Designing a Minibinder for a Cupin Barrel

The target is a cupin 2 conserved barrel domain protein from Desulfomicrobium. Its binding site consists mostly of strands and the loops beside them, and the binder is a helical miniprotein of 81 residues.

Target sequence: MITKNDDTAWHELIPGISVSTLVHGDKTLMARFELKEHSFLPVHSHMHEQTGYLVSGHMTMTIGTQEHHFGPGDSWCIAPGVEHGAVIHETCLAIEVFSPVREDYLPYLPAKK

Starting binder: LKQLSDEEGEEALRYIVENPDKPDEVAELLFSPHADILKEFSPEEQVYLLLSLVLMYVRSERMREKIREEMKKYPDFAKRI

The two are predicted to dock like this:
């Protein structure tokens, strides 16, 4: 599977937080997030391991009980079941990979050809 | 963003729970930078999000468990994230 950027679309998960599912295989799903300034990710957890990379913006993420300040180029790994949330200081664009595949994010794939 | 002591966390939790009919006023008082984005949500969702903000800032496991128990009383709309 390949996805061209021009074929991607944003889907709002909650006000201020949008997702676009880029690609997935049998084991991983890659998504792109836009997180608007002053929004926040409520504290949540899931059994998917999550890795991320910040393309642009600034945010503070709480992973477990530790606070981390992220800027462009920074990356993170969130182990399965670990609670996390974030406060967005400047509008962020982030790439995140989930394993196993987040099936609830499959509807956010590009529209069929 | 600054950690909350157990006293501050308990006070914030109590204030949110005791004012479920005016989460917008609670947001302005406790978390003013987020107040405008919180208005995009329903009142019940706003209460959930306020609790989630407190959860991010408290560190003791006792206070975190109290907040999690309160959040269970609301729809888990954060499941989408």
């Amino acid at each position: 599977m390949i996805t061209k950027n021009d074929d991607t679309a944003w889907h709002e998960l909650i006000p201020g937080i949008s997702v676009s599912t880029l690609v997935h295989g049998d084991k991983t799903l890659m998504a792109r997030f836009e997180l608007k300034e002053h929004s926040f990710l409520p504290v949540h957890s899931h059994m998917h391991e999550q890795t991320g990379y910040l393309v642009s913006g600034h945010m503070t993420m709480t992973i477990g009980t530790q606070e981390h300040h992220f800027g462009p180029g920074d990356s993170w790994c969130i182990a399965p079941g670990v609670e996390h949330g974030a406060v967005i200081h400047e509008t962020c664009l982030a790439i995140e990979v989930f394993s196993p595949v987040r099936e609830d994010y499959l509807p956010y794939l590009p529209a069929k050809k | 963003l600054k950690q909350l002591s157990d006293e501050e966390g308990e006070e914030a939790l109590r204030y949110i729970v005791e004012n479920p009919d005016k989460p917008d006023e609670v947001a302005e008082l406790l978390f003013s930078p987020h107040a405008d984005i919180l208005k995009e949500f329903s009142p019940e969702e706003q209460v959930y999000l306020l609790l989630s903000l407190v959860l991010m800032y408290v560190r003791s496991e006792r206070m975190r468990e109290k907040i999690r128990e309160e959040m269970k009383k609301y729809p888990d709309f954060a499941k989408r994230i």

The site offers nonpolar side chains, among them I14, P15, F40, P42, V43 and V87, along with polar H38, H44 and T65 and acidic E67 and E83. Nothing here is measured in a lab: the structures and the outcomes are all computed. Each trial makes one or two replacements in the template, meaning the best design so far, and is judged against it.

1. The binder ends in I81, which rests against the target's I14, L41, P42 and H44 while its backbone hydrogen-bonds to R102 and Y105. What does I81H do? The variant comes out behind in the prediction, and the template keeps isoleucine. H81 touches only P42 and H44, the hydrogen bonds are gone, and the binder's F77 and A78 lose their contacts too. A flat, polar ring probably fits poorly where a branched hydrocarbon sat, unsettling the whole tail.

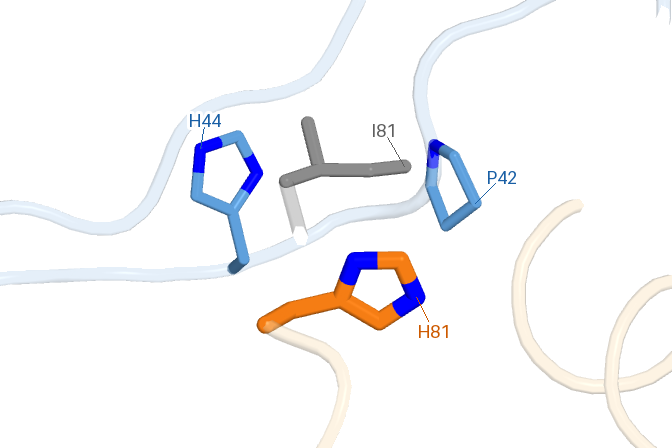
I81H beside the target's P42 and H44, with the old binder laid onto the new pose, the old side chain gray, the new one orange and target residues blue. Here and below, any dashes link polar atoms that lie close in one sampled model; the text counts only contacts that most of the models share.

2. The binder's loop residue F41 covers the target's I14 and P15, while R80, in the tail, hydrogen-bonds to the backbone of L13 and, through its own backbone, to Y105. How does F41L with R80A fare? The calculation finds little to choose between variant and template, so neither replacement is kept. L41 touches only P15, A80 retains only the bond to Y105, and the binder's R64 slips off the target's T65. The lost contacts appear dispensable, and the backbone bond does not need an arginine.

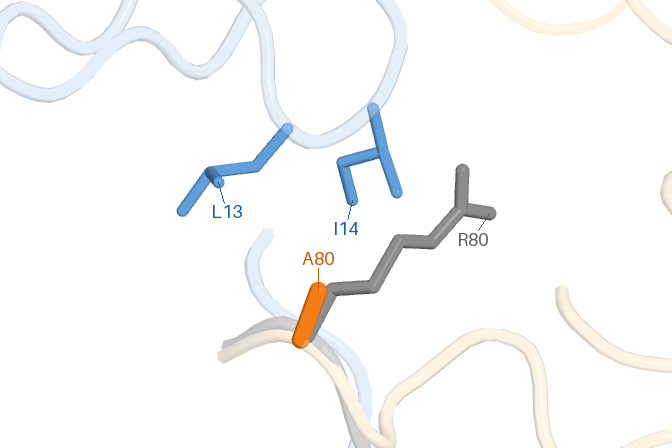
R80A with the target's L13 and I14.

3. In the binder's fourth helix, L49 lies against the target's F40 and P42. Does moving the side chain's branch point, with L49I, matter? The prediction is about level, and leucine stays. I49 holds F40 but not P42, and nearby contacts shuffle: the binder's H34, for example, now leans on the target's H38 instead of hydrogen-bonding to it. The small gains and losses may cancel.

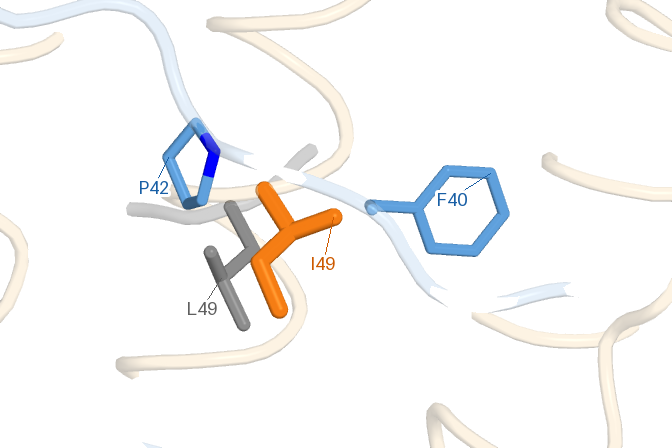
L49I with the target's F40 and P42.

4. E40, in the binder's third helix, sits against the target's P15. What comes of putting an aromatic ring there with E40Y? The design ranks much as before, and the template stands. Y40 also meets P15, while the binder's I37 and M56 pick up the target's F40 and V87, respectively. Aromatic rings often stack well on proline, but here the carbons of glutamate seem to serve equally well.

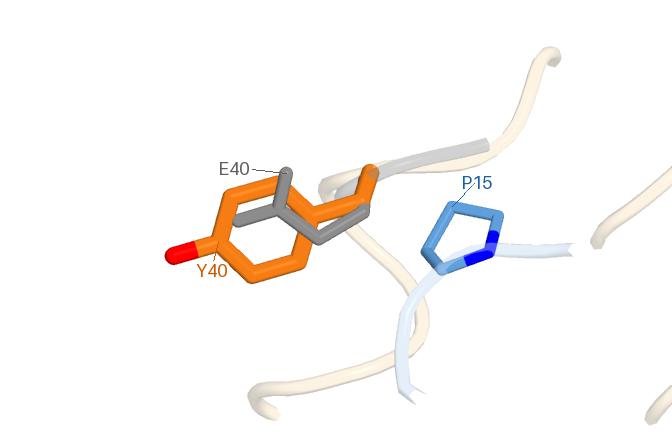
E40Y with the target's P15.

5. The binder's P33, in the third helix, only grazes the target's H38, and L53, in the fourth, presses on F40. What happens when P33A and L53F are made together? The pair is neither favored nor disfavored by the calculation and is set aside. A33 has no lasting contact, F53 reaches the target's V87 as well as F40, and the binder's I37 also meets F40. There seems to be room for a larger nonpolar group at position 53, though its effect alone is untested.

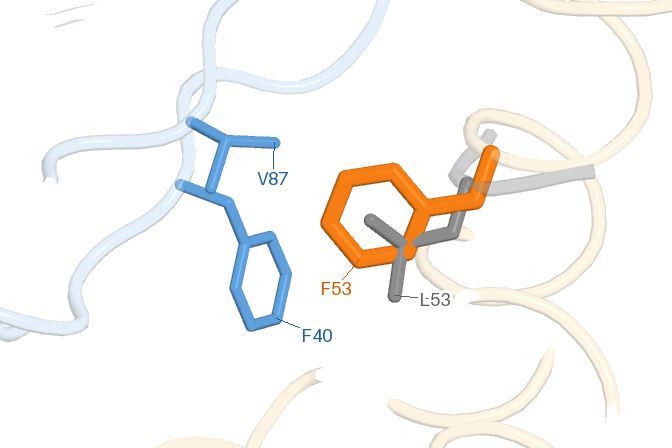
L53F with the target's F40 and V87.

6. From a binder loop, R59 hydrogen-bonds to the backbone of the target's T65, while R64, in the fifth helix, lies along T65 and forms a salt bridge with E83. Where do R59P and R64K leave the design? They leave it roughly even in the prediction, and both arginines remain in the template. Neither P59 nor K64 keeps a steady hold on the target. The original contacts may be worth little because water competes for polar groups, or because the binder's R68 also pairs with E83.

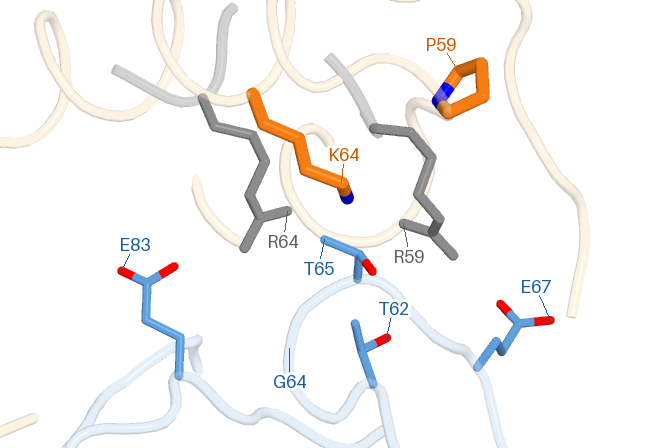
R64K and R59P with the target's T62, G64, T65, E67 and E83.

7. L38, in the third helix, is another binder residue that leans on the target's F40. How does the more flexible side chain of L38M compare? The calculation sees no real difference, so leucine is retained. M38 still meets F40, and the binder's M56 adds a contact with V87. Either nonpolar side chain apparently covers this part of the ring adequately.

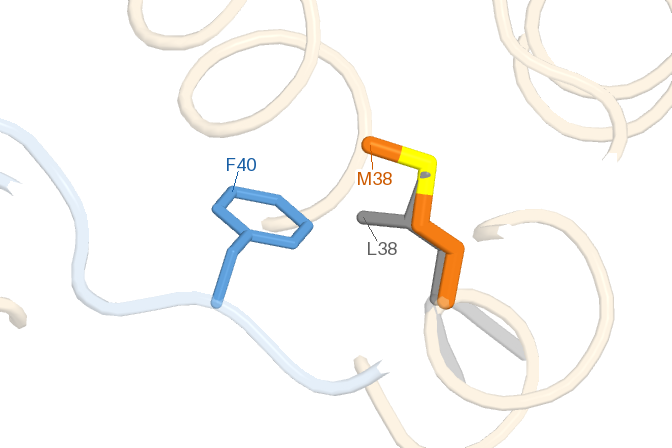
L38M with the target's F40.

8. Return to the binder's E40 and its contact with the target's P15. What does the largest side chain do there, in E40W? Variant and template come out about even in the prediction, and the replacement is dropped. W40 rests on P15, with no change elsewhere. The added surface finds no new partner, which probably explains why it earns nothing.

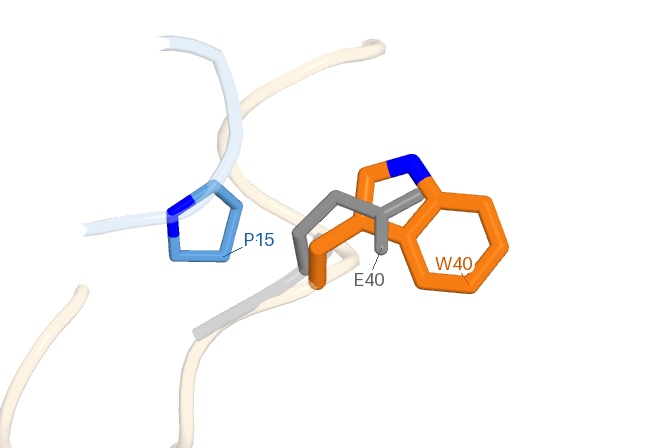
E40W with the target's P15.

9. The binder's P33 brushes the target's H38, and its neighbor H34 hydrogen-bonds to the backbone of H38 while touching F40 and V87. What if both change, as P33L and H34M? This pair is disfavored by the calculation and is not carried forward. L33 makes no stable contact, and M34 keeps only F40. The binder's L38 also leaves F40, although M56 gains it. Losing a ring that can both pack and hydrogen-bond is a plausible cause, but the leucine may share the blame.

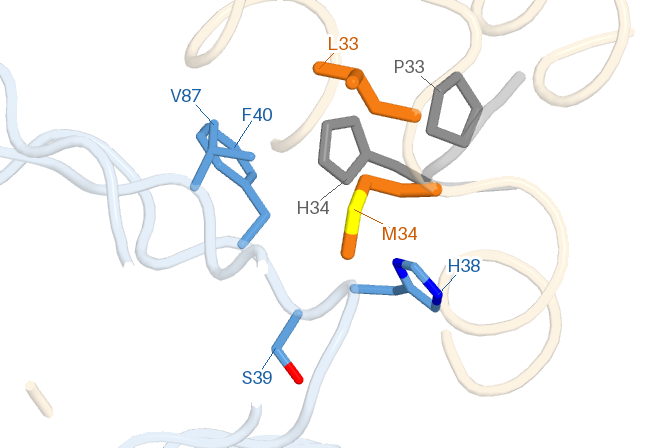
H34M and P33L with the target's H38, S39, F40 and V87.

10. The binder's E40 still faces the target's P15. Does a short, branched side chain, E40V, change the picture? The predicted standing hardly moves, and glutamate stays. V40 touches P15, while the binder's A78 loses the target's P42. With glutamate, tyrosine, tryptophan and valine all ranking alike, this position seems largely indifferent to size and charge.

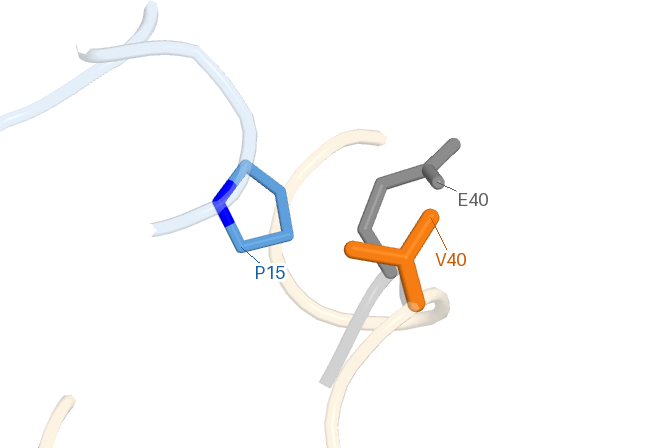
E40V with the target's P15.

11. I37, in the binder's third helix, contacts the target's P15 and S39, and R80 has its hydrogen bonds to L13 and Y105. What follows from I37A with R80L? The result is close to a tie in the calculation, leaving the template as it is. A37 touches H38 instead, and L80 lies against L13 while keeping the backbone bond to Y105. Elsewhere the binder's F41 loses I14 and its M56 gains T62. Either both original side chains are dispensable, or the new packing offsets what is lost.

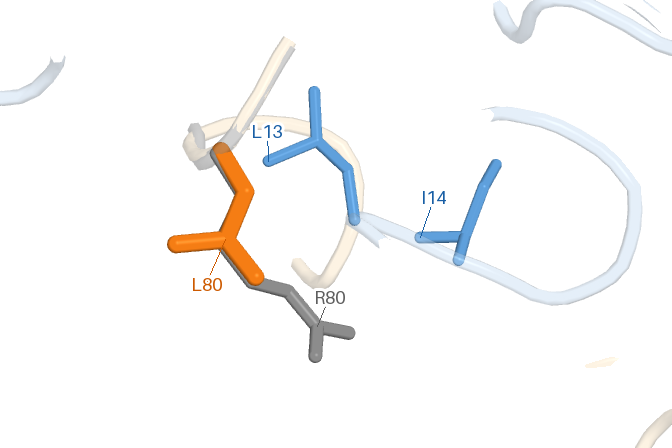
R80L with the target's L13 and I14.

12. Y57, in the binder's fourth helix, skims the target's E67 and V87, while I81 nestles among I14, L41, P42 and H44. How does the design respond to Y57H with I81V? It holds about level in the prediction, and neither replacement is adopted. H57 just reaches E67. V81 trades P42 for L13 but keeps the other contacts, including the backbone bonds to R102 and Y105. Set beside I81H, this suggests that a branched aliphatic side chain helps seat the end of the chain.

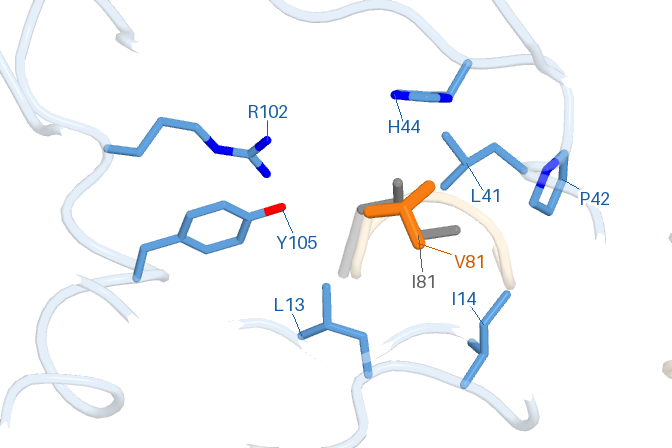
I81V with the target's L13, I14, L41, P42, H44, R102 and Y105.

13. Now take the binder's L53, against the target's F40, and I81, against I14, L41, P42 and H44. What is the effect of L53A with I81S? The variant falls far behind in the prediction and is discarded. The binder can no longer be placed reliably on the target, so there are no new contacts to read. Removing nonpolar bulk from two parts of the interface at once is the likely cause, though the share of each replacement is unknown.

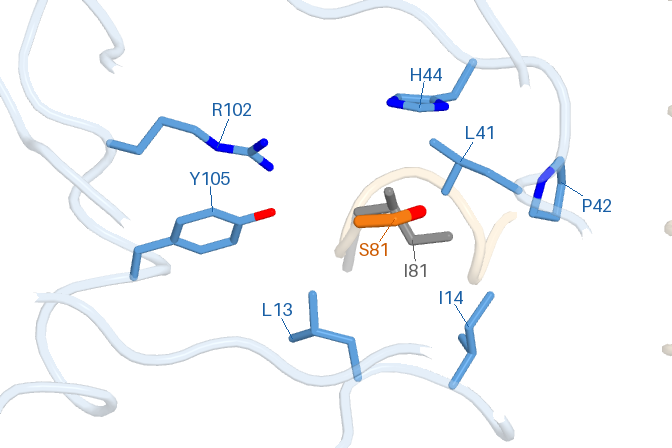
I81S with the target's L13, I14, L41, P42, H44, R102 and Y105.

14. The binder's P33, with its faint touch on the target's H38, has so far changed only alongside other residues. What does P33E do alone? It is strongly favored by the calculation, and this design becomes the template. E33 merely brushes H38 and V87, while the backbone of the binder's L1 gains a hydrogen bond to the target's E67. These contacts hardly explain so large an effect. Removing proline may relax the helix, but the pairs containing alanine or leucine here bring no gain, so glutamate's charge or polarity may matter as well.

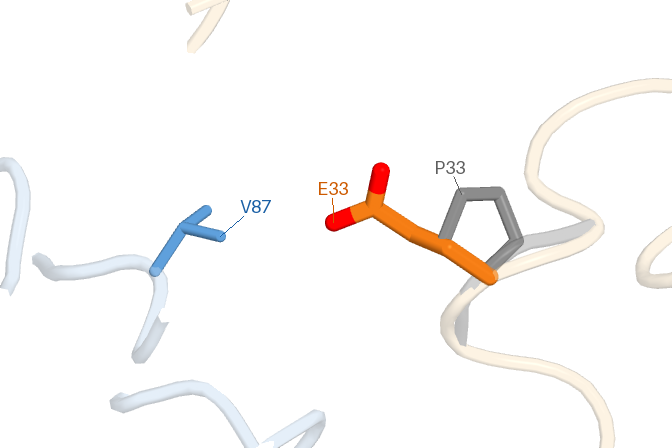
P33E with the target's V87.

15. In this template, the binder's Y57 lightly touches the target's V87, and R59 forms a salt bridge with E67. How do Y57R and R59K fare together? They come out ahead in the prediction, and both join the template. R57 has no persistent contact, and K59 only grazes T65, with the salt bridge gone, so direct contacts do not account for the gain. Extra positive charge near the target's acidic residues might help at a distance, but neither replacement can be credited separately.

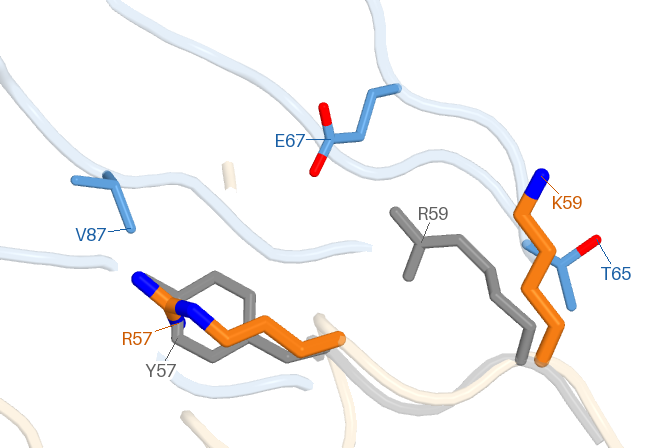
R59K and Y57R with the target's T65, E67 and V87.

16. R64, in the binder's fifth helix, still lies along the target's T65 and pairs with E83. What does R64P bring? The calculation disfavors it, and arginine is kept. P64 has no steady contact, and the binder's H34 loses the target's V87. Lysine gives up the same T65 and E83 contacts in trial 6 without evident cost, although in a pair and on an earlier template. The likelier problem is therefore proline itself, which lacks the backbone hydrogen that helps hold a helix together.

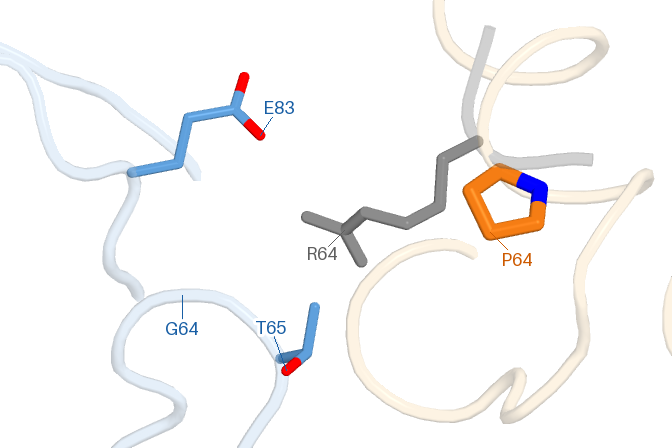
R64P with the target's G64, T65 and E83.

17. F77, in the binder's tail, sets its ring against the target's I14. What happens when it shrinks, with F77V? The variant comes out far ahead in the prediction and takes over as the template. V77 scarcely reaches I14, and the binder's R80 now lies against that residue. The smaller side chain may let the tail settle more comfortably, although this modest exchange is an incomplete explanation for a large gain.

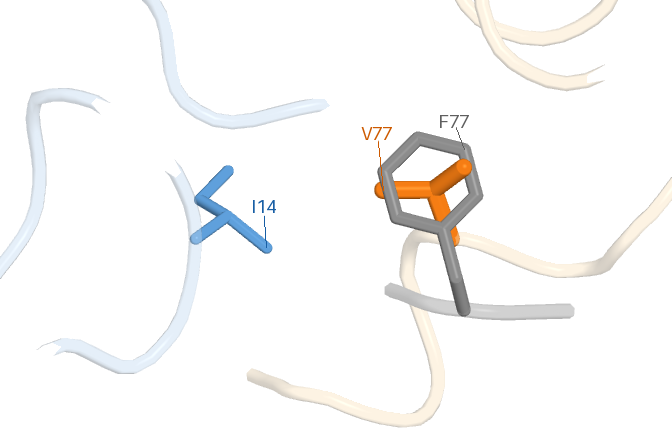
F77V with the target's I14.

18. M56 extends from the binder's fourth helix to the target's V43, G85 and A86. How does a ring bearing a hydroxyl, M56Y, suit that spot? It is heavily disfavored by the calculation, so methionine stays. Y56 keeps the old contacts, adds T62 and V87, and hydrogen-bonds to the backbones of L41 and A86, while the binder's Y48 gains a bond to the backbone of V43. However, the binder's H34, I37 and R64 lose their packing against V87, F40 and T65, respectively. The rigid ring may wedge in where flexible methionine adapts, so that local gains come at the expense of the wider fit.

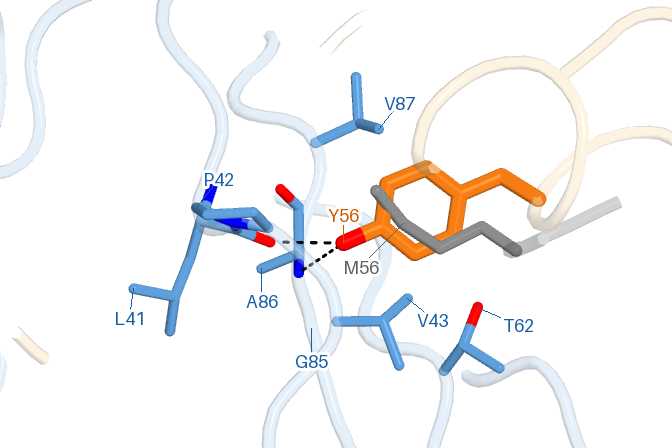
M56Y with the target's L41, P42, V43, T62, G85, A86 and V87.

The best design overall is the template from trial 17, carrying P33E, Y57R, R59K and F77V. It comes out far ahead of the start in the prediction, and its interface is modelled with confidence.

Final binder: LKQLSDEEGEEALRYIVENPDKPDEVAELLFSEHADILKEFSPEEQVYLLLSLVLMRVKSERMREKIREEMKKYPDVAKRI

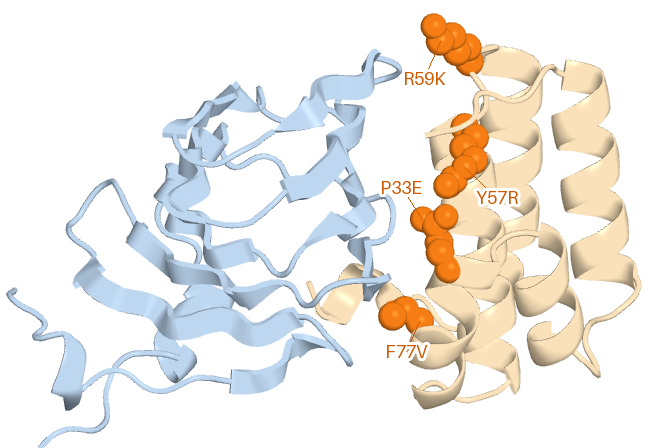
The whole final complex, with the target pale blue, the binder pale orange and the side chains that differ from the start as orange spheres.

What, then, does this target want from a binder? The predictions favor a largely nonpolar face, with the binder's H34, I37, L38, L49 and L53 gathered around the target's F40, and its S52, L55 and M56 along P42 and V43. Similar nonpolar residues are tolerated at binder positions 38 and 49, whereas position 56 strongly prefers flexible methionine to tyrosine. Position 81 does best with a branched aliphatic side chain, seated among the target's I14, L41 and H44 with its backbone bonded to R102 and Y105. The favored design also keeps hydrogen bonds from H34 and S52 to the target's backbone, and salt bridges from R64 and R68 to the target's E83.

Around that face, the predicted gains come from binder residues that end up scarcely touching the target: glutamate at 33, valine at 77, and arginine at 57 together with lysine at 59. Position 40 accepts every side chain tried. The predictions argue against histidine at 81, tyrosine at 56, proline in the helix at 64, the pairing of P33L with H34M, and stripping nonpolar bulk from 53 and 81 together.